The starting design was a 64-residue minibinder, modelled against a probable nicotinate-nucleotide adenylyltransferase from Bacilli.

Target: MKTIGIIGGTFDPPHLGHLIIAQEVLESFSLDEVWFMPSAIPPHKDREDILDAELRQEMLERAISAHPQFKISTIEFERSGKSYTIDTMKQLIEKYPNTQFYFLIGGDMIDSLHTWHEIEQLLELVQFIGLKRPGYTSKGRYSHRILEIDVPQIDISSSMIRERIRAGKSIRYFVPEQVRTYIEMRGLYGAK

Starting binder: MSKYLVLKIEFKDGIELYVYSNVSDNDDKEFSPEEVLSYARQLLSLLGLSESEVKDVKAFIEEL

The predicted pose of the binder on its target:
């Protein structure tokens, strides 16, 4: 039985924080692989200038190129429109039948899982992993069914990186070098 | 009240990274220099960077 962790996100751009989470999930649960799963059309986004899926995928490929246990799943690019996590995971399970999937969520999502589409069925299909929030104990309906993990925290976000680029500030040390050079080469986010 | 191990990496160009790891109040664990350096190397590897770019690495405990 192969074990795979799923980390969903926009990755616009991917950064060191994403890689720390992936490495910790891989090691703490002794997984065979961790898959980065970029969204095609992110629901409830506050901005319309999100880079095309192909550019985000290219940055991810460069971010993980030296890490053989990190992979990319483009499954959400293969579906039109928005999709629920249950639908994505059913599709992955059908495609990879001898696999146990672990699905990573932010700690802020643990207490709201009861609002997720078909959450009871989803909890039977995959093992959720929740990021612990410092000084917080999750109390949601499903918190006892979630594996929790402490991950080293770093104050880096994709929005901080995009703001630094617009301000002409360096993003070195916040993203992998291959991602930084790609951003500069393509002039992404206004890089010069 | 929570304790954090804070890893500070200072690069030769003056940029600093701070990484926070939660440490339980019931854990009086002291972090060896080898453990601190090992984690710093792991972070550099994720970034695709050499140790030669690092000026200093420090670790200390912070409480909130």
């Amino acid at each position: 039985m192969k074990t795979i962790g799923i980390i969903g996100g926009t990755f616009d751009p991917p950064h060191l924080g994403h890689l720390i989470i992936a490495q910790e999930v891989l090691e703490s649960f002794s997984l065979d692989e961790v898959w980065f799963m970029p969204s095609a059309i992110p629901p409830h986004k506050d901005r319309e200038d999100i880079l095309d899926a192909e550019l985000r995928q290219e940055m991810l490929e460069r971010a993980i190129s030296a890490h053989p246990q990190f992979k990319i799943s483009t499954i959400e690019f293969e579906r039109s429109g928005k999709s629920y996590t249950i639908d994505t995971m059913k599709q992955l399970i059908e495609k990879y039948p001898n696999t146990q999937f672990y699905f990573l969520i932010g700690g802020d999502m643990i207490d709201s899982l009861h609002t997720w589409h078909e959450i009871e069925q989803l909890l039977e299909l995959v093992q959720f992993i929740g990021l612990k929030r410092p000084g917080y104990t999750s109390k949601g309906r499903y918190s006892h069914r979630i594996l929790e993990i402490d991950v080293p925290q770093i104050d880096i976000s994709s929005s901080m990186i995009r703001e630094r680029i617009r301000a002409g500030k360096s993003i070195r040390y916040f993203v992998p070098e291959q991602v930084r050079t790609y951003i500069e080469m393509r002039g992404l986010y206004g890089a010069k | 009240m929570s304790k954090y191990l804070v890893l500070k990496i200072e690069f030769k160009d003056g940029i600093e990274l701070y990484v926070y790891s939660n440490v339980s109040d019931n854990d009086d664990k002291e972090f060896s220099p080898e453990e601190v350096l090992s984690y710093a190397r792991q972070l550099l590897s994720l970034l695709g960077l050499s140790e030669s770019e690092v000026k200093d690495v420090k670790a200390f405990i912070e409480e909130l």

The binder's second strand lay along a target loop, with a backbone hydrogen bond joining its Tyr20 to target Gln153. Its helix rested against target Leu16, Leu19 and Ile20, and several of its side chains gathered around target Tyr173. Every structure here, and every gain, loss or tie, was computed rather than measured.

## Variant 1: Y18K, V23L, Y39L

In the starting binder, Tyr18 grazed target Gln153, Ile154 and Asp155, Val23 had no steady partner, and Tyr39 rested on target Pro152. With Y18K, V23L and Y39L, predicted affinity fell, so the starting design remained the running best. Lys18 and Leu23 behaved like their predecessors, but Leu39 lost the proline contact. Aromatic rings stack well on proline, making that loss a plausible cause.

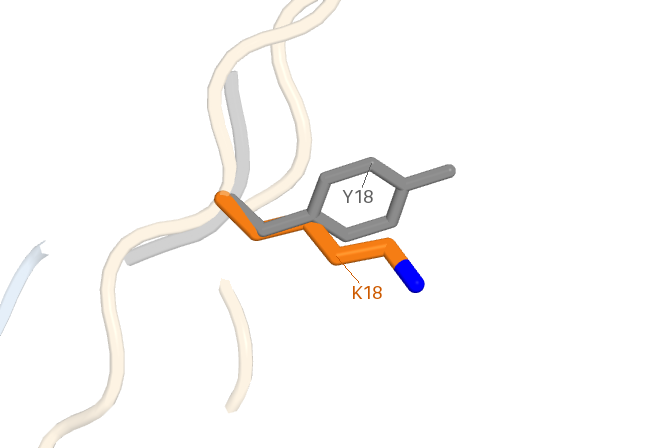
Y18K, with the old side chain gray and the new one orange; target residues, blue in other close-ups, are too distant to appear. Here and below, any dashes link polar atoms that lie close in one sampled model; the description keeps to bonds found in a majority of the models.

## Variant 2: Y4W, F11L, L47P

Y4W and F11L changed first-strand residues lying on target Pro134 and Tyr173, respectively. L47P replaced a helix leucine that touched target Leu16, Tyr173 and Val175 and shared a backbone hydrogen bond with Glu177. Predicted affinity fell sharply, and the binder could not be placed reliably. Proline may have distorted the helix, although the other mutations could also have contributed.

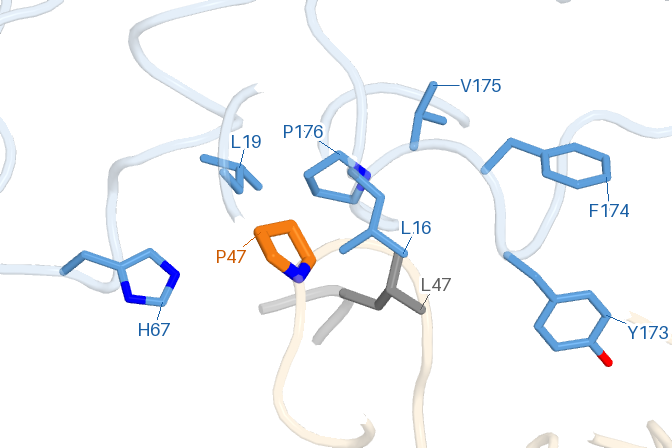
L47P overlaid on the earlier pose, near target Leu16, Tyr173 and Val175.

## Variant 3: Y18K, S21Q, L64R

Y18K returned alongside S21Q, at a serine that brushed target Pro152, and L64R, at a terminal leucine with no steady contact. Predicted affinity rose, and all three mutations entered the running best. Arg64 formed a salt bridge with target Asp155, while Lys18 and Gln21 stayed peripheral. Binder Leu17 shifted from target Tyr173 to Leu16, and binder Tyr20 settled against target Gln153. The new charge pair may have helped, but it was not tested alone.

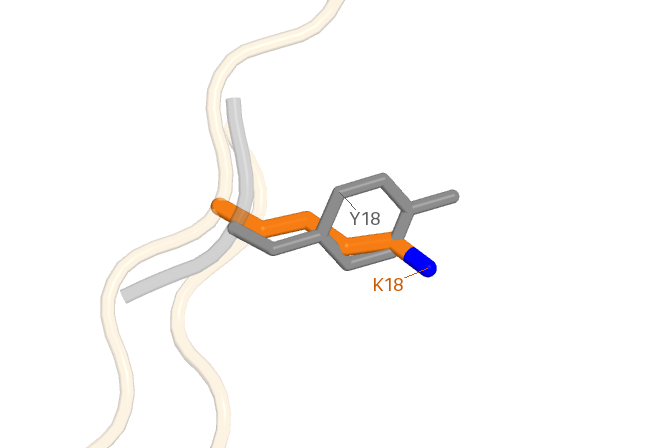
Y18K, with no target residue near enough to draw.

## Variant 4: I15F, Y39M, Q42F

I15F enlarged a strand residue on target Tyr173, and Y39M replaced the ring on target Pro152. Q42F removed a helix glutamine that touched target Gln23 and hydrogen-bonded to Glu27. Predicted affinity held about level, and the mutations were not kept. Phe15 reached both Tyr173 and Phe174 of the target, Met39 lost its contact, and Phe42 retained only target Gln23. Gains and losses may have cancelled.

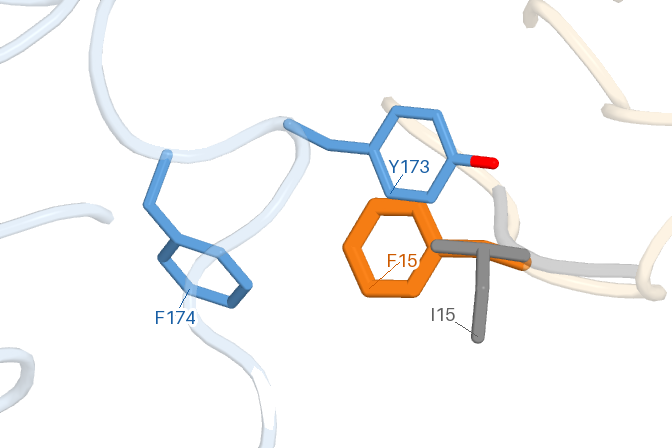
I15F beside target Tyr173 and Phe174.

## Variant 5: F11M, Q21W, L46Y

Before F11M, Q21W and L46Y, binder Phe11 touched target Tyr173, Gln21 skimmed target Asp150 and Pro152, and Leu46 lay against target Leu16, Leu19 and Ile20. There was little change in predicted affinity, so the running best stood. Met11 kept its partner, Trp21 covered target Pro152, and Tyr46 exchanged target Ile20 for Gln23 and His67. Meanwhile, binder Tyr39 left the proline, and Leu17 traded target Leu16 and Ile154 for Tyr173. The packing seemed rearranged without being improved.

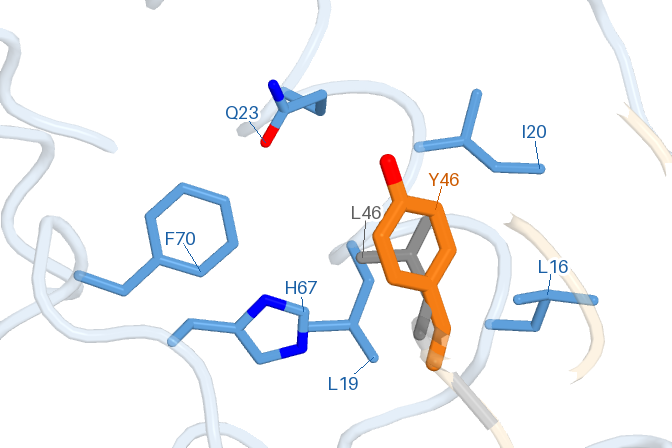
L46Y among target Leu16, Leu19, Ile20, Gln23 and His67.

## Variant 6: S2I, I15F, Q42F

S2I replaced a serine that grazed target Gly135. With it came I15F and Q42F again, at the residues facing target Tyr173 and target Gln23 and Glu27, respectively. This time predicted affinity rose, and the variant became the running best. Ile2 lay against target Pro134, Phe15 spanned target Tyr173 and Phe174, and Phe42 touched target Gln23. The advantage over variant 4 lay in having both Ile2 and Tyr39, perhaps because each covered a nonpolar proline ring.

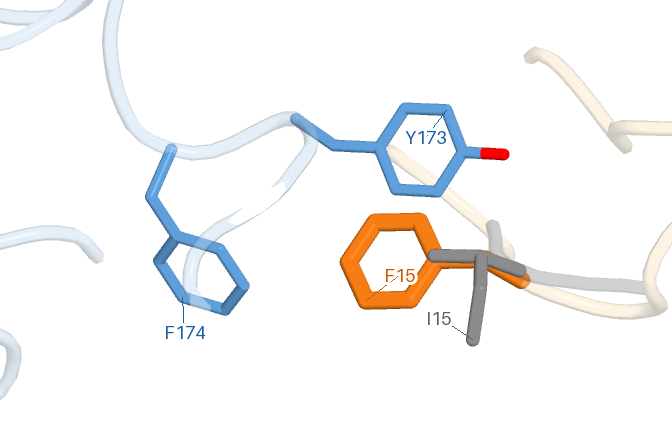
I15F next to target Tyr173 and Phe174.

## Variant 7: K3P, D25S, V36S

K3P, D25S and V36S altered a strand, a loop and the helix at sites without steady target contacts. Predicted affinity was essentially unchanged, and none was carried forward. The new residues also stayed off the interface, and binder Val19 lost contact with target Ile154 at no evident cost.

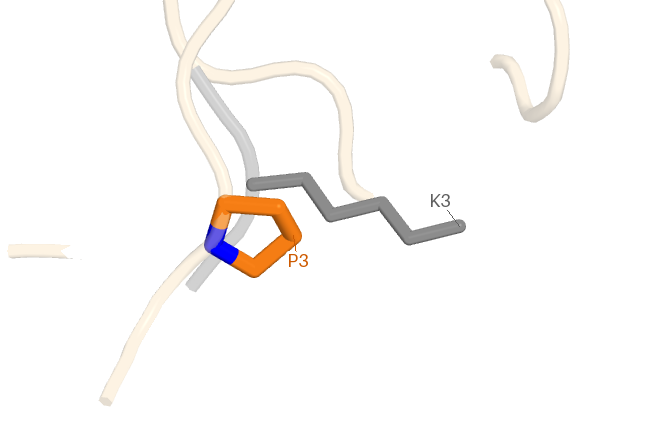
K3P, with no target residue within drawing range.

## Variant 8: E16K, S24A, N26D

E16K reversed a charge on the second strand, while S24A and N26D changed a loop. None of the original residues had a lasting target partner. The variant roughly matched the running best in predicted affinity and was set aside. Its replacements found no partners either, which probably explains why the charge changes mattered so little.

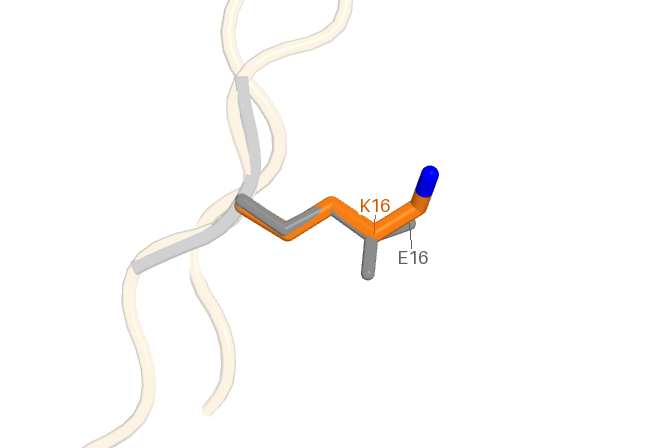
E16K, too far from the target for any of its residues to appear.

## Variant 9: F15H, L17R, L49G

F15H, L17R and L49G removed three hydrophobic side chains. Phe15 had touched target Tyr173 and Phe174, Leu17 target Leu16 and Ile154, and Leu49 target Tyr173 and Glu177. Predicted affinity fell. His15 hydrogen-bonded to target Ser170 and touched Arg172 and Tyr173, Arg17 lay along target Ile156, Tyr173 and Phe174, and Gly49 made no steady contact. Binder Asp13 left target Tyr173 for a salt bridge with Arg172. The new polar interactions apparently did not repay the lost hydrophobic packing.

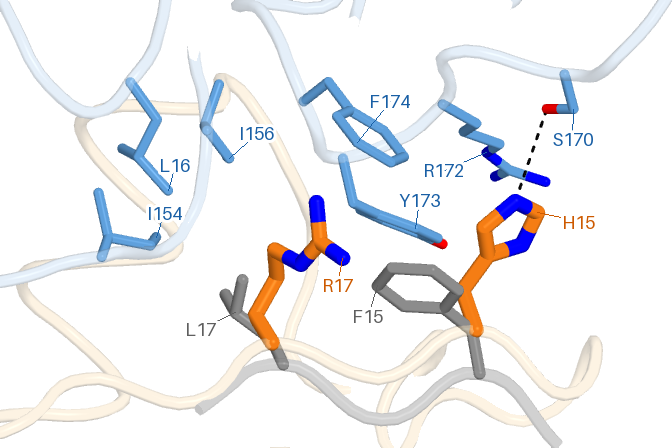
L17R and F15H near target Ile156, Ser170, Arg172, Tyr173 and Phe174.

## Variant 10: L17Y, L47Y, G48Y

L17Y and L47Y replaced two leucines that shared target Leu16, and G48Y replaced a loop glycine that brushed target Glu177. A steep fall in predicted affinity followed, with no dependable binding arrangement. Three bulky rings may have overcrowded this region, or the turn after the helix may have needed glycine's flexibility.

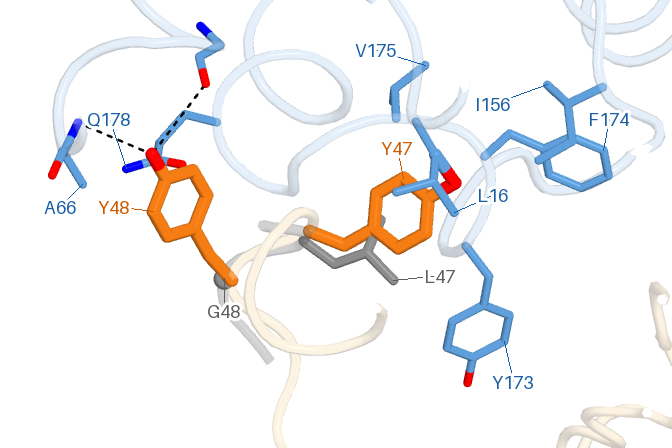
L47Y and G48Y near target Leu16, Tyr173, Val175 and Gln178.

## Variant 11: F15W, Y39E, L49K

F15W enlarged the ring on target Tyr173 and Phe174. Y39E put a charge opposite target Pro152, and L49K put one where leucine had met target Tyr173 and Glu177. Predicted affinity fell far below that of the running best. The pose was too uncertain to read contacts from, but burying charges is costly and could have contributed.

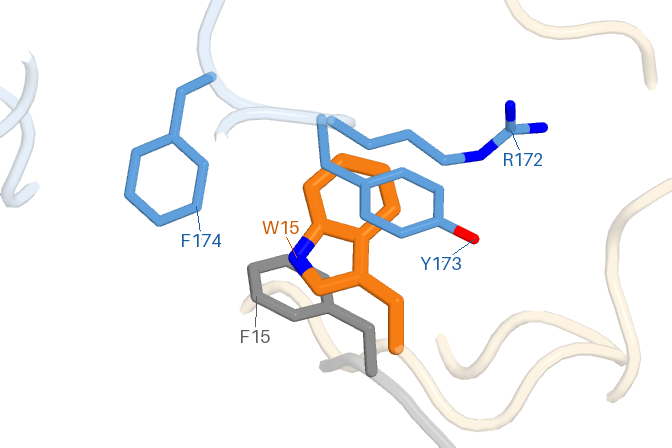
F15W overlaid on the earlier pose, beside target Arg172, Tyr173 and Phe174.

## Variant 12: F11L, F15L, L17Q

F11L and F15L removed two rings from around target Tyr173, while L17Q placed an amide where leucine had touched target Leu16 and Ile154. The result was a large fall in predicted affinity, and no trustworthy placement emerged. Losing aromatic surface while adding polarity probably undermined this hydrophobic cluster.

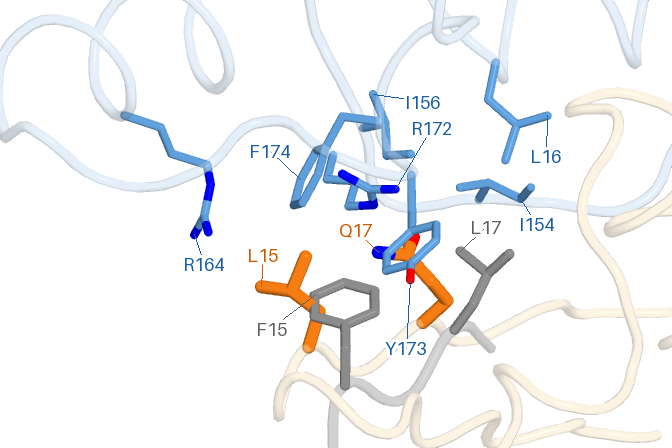
L17Q and F15L with target Leu16, Ile154, Tyr173 and Phe174.

## Variant 13: I2V, F15L, V19S

I2V, F15L and V19S each shrank a side chain: Ile2 on target Pro134, Phe15 on target Tyr173 and Phe174, and Val19 on target Pro152 and Ile154. Together they made predicted affinity fall. Val2 kept its contact, but Leu15 no longer reached target Phe174, and Ser19 only skimmed the target loop. Reduced nonpolar coverage at positions 15 and 19 was the likeliest cause.

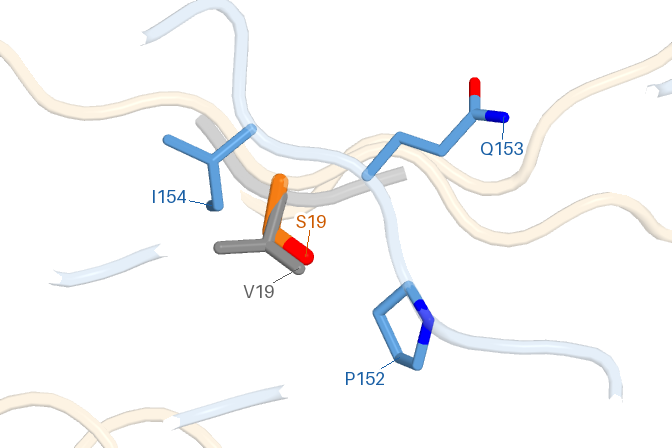
V19S facing target Pro152, Gln153 and Ile154.

## Variant 14: F15W, V19R, L43Q

F15W again changed the residue on the target's aromatic pair, now with V19R, opposite target Pro152 and Ile154, and L43Q, at a helix leucine resting on target Ile20. Predicted affinity fell heavily, leaving the binder's position unresolved. Arginine and glutamine were probably poor matches for these nonpolar surfaces, though tryptophan's bulk may also have mattered.

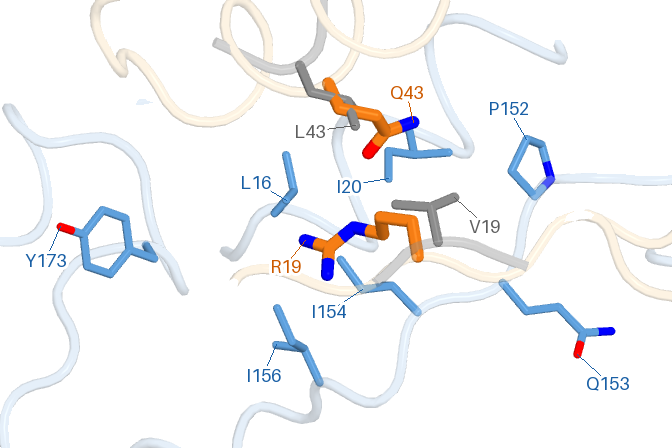
V19R and L43Q overlaid on the earlier pose, near target Ile20, Pro152 and Ile154.

## Variant 15: F11L, L46I, R64H

F11L changed a contact with target Tyr173, and L46I one with target Leu16 and Leu19. R64H replaced an arginine that by now only grazed target Asp155. Predicted affinity fell sharply, and there was no reliable pose whose contacts could explain why. Isoleucine branches near the backbone and may have fitted the helix poorly. F11L was also suspect, since every variant containing it fared badly, but it never appeared alone.

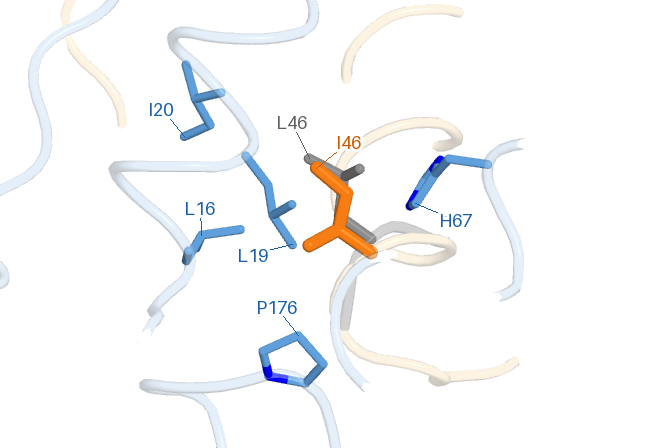
L46I beside target Leu16, Leu19 and Ile20.

## The overall best and the target's preferences

Variant 6 was the best design overall. It carried Y18K, S21Q, L64R, S2I, I15F and Q42F, with a confidently modelled interface and higher predicted affinity than the start.

Final binder: MIKYLVLKIEFKDGFELKVYQNVSDNDDKEFSPEEVLSYARFLLSLLGLSESEVKDVKAFIEER

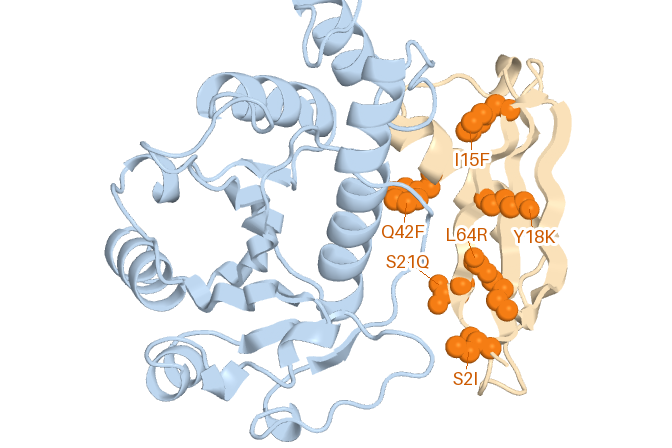
The whole final complex, with the target pale blue, the binder pale orange and side chains that differ from the start as orange spheres.

The predictions favor a largely hydrophobic binding face, with backbone hydrogen bonds from binder Tyr20 to target Gln153 and from binder Leu47 to target Glu177. Because mutations came in groups, preferences at single positions remain inferences.

Around target Tyr173, they favor phenylalanine at binder position 15, where it also reaches target Phe174, supported by Phe11 (or possibly methionine), Asp13 and Leu49. Binder leucines 17, 43, 46 and 47 suit the nonpolar patch of target Leu16, Leu19 and Ile20, although tyrosine was tolerated at 46. Binder Val19 and Tyr39 suit target Pro152, and Ile2 and Tyr4 suit target Pro134. Charges fit best opposite a partner, as with binder Glu53 and target Arg172; Arg64's salt bridge did not persist.

The predictions argue against charged or polar replacements at binder positions 17, 19, 39, 43 and 49, leucine in place of the rings at 11, 15 and 39, and proline or bulky rings at the end of the helix. Changes confined to positions away from the interface offered no predicted gain.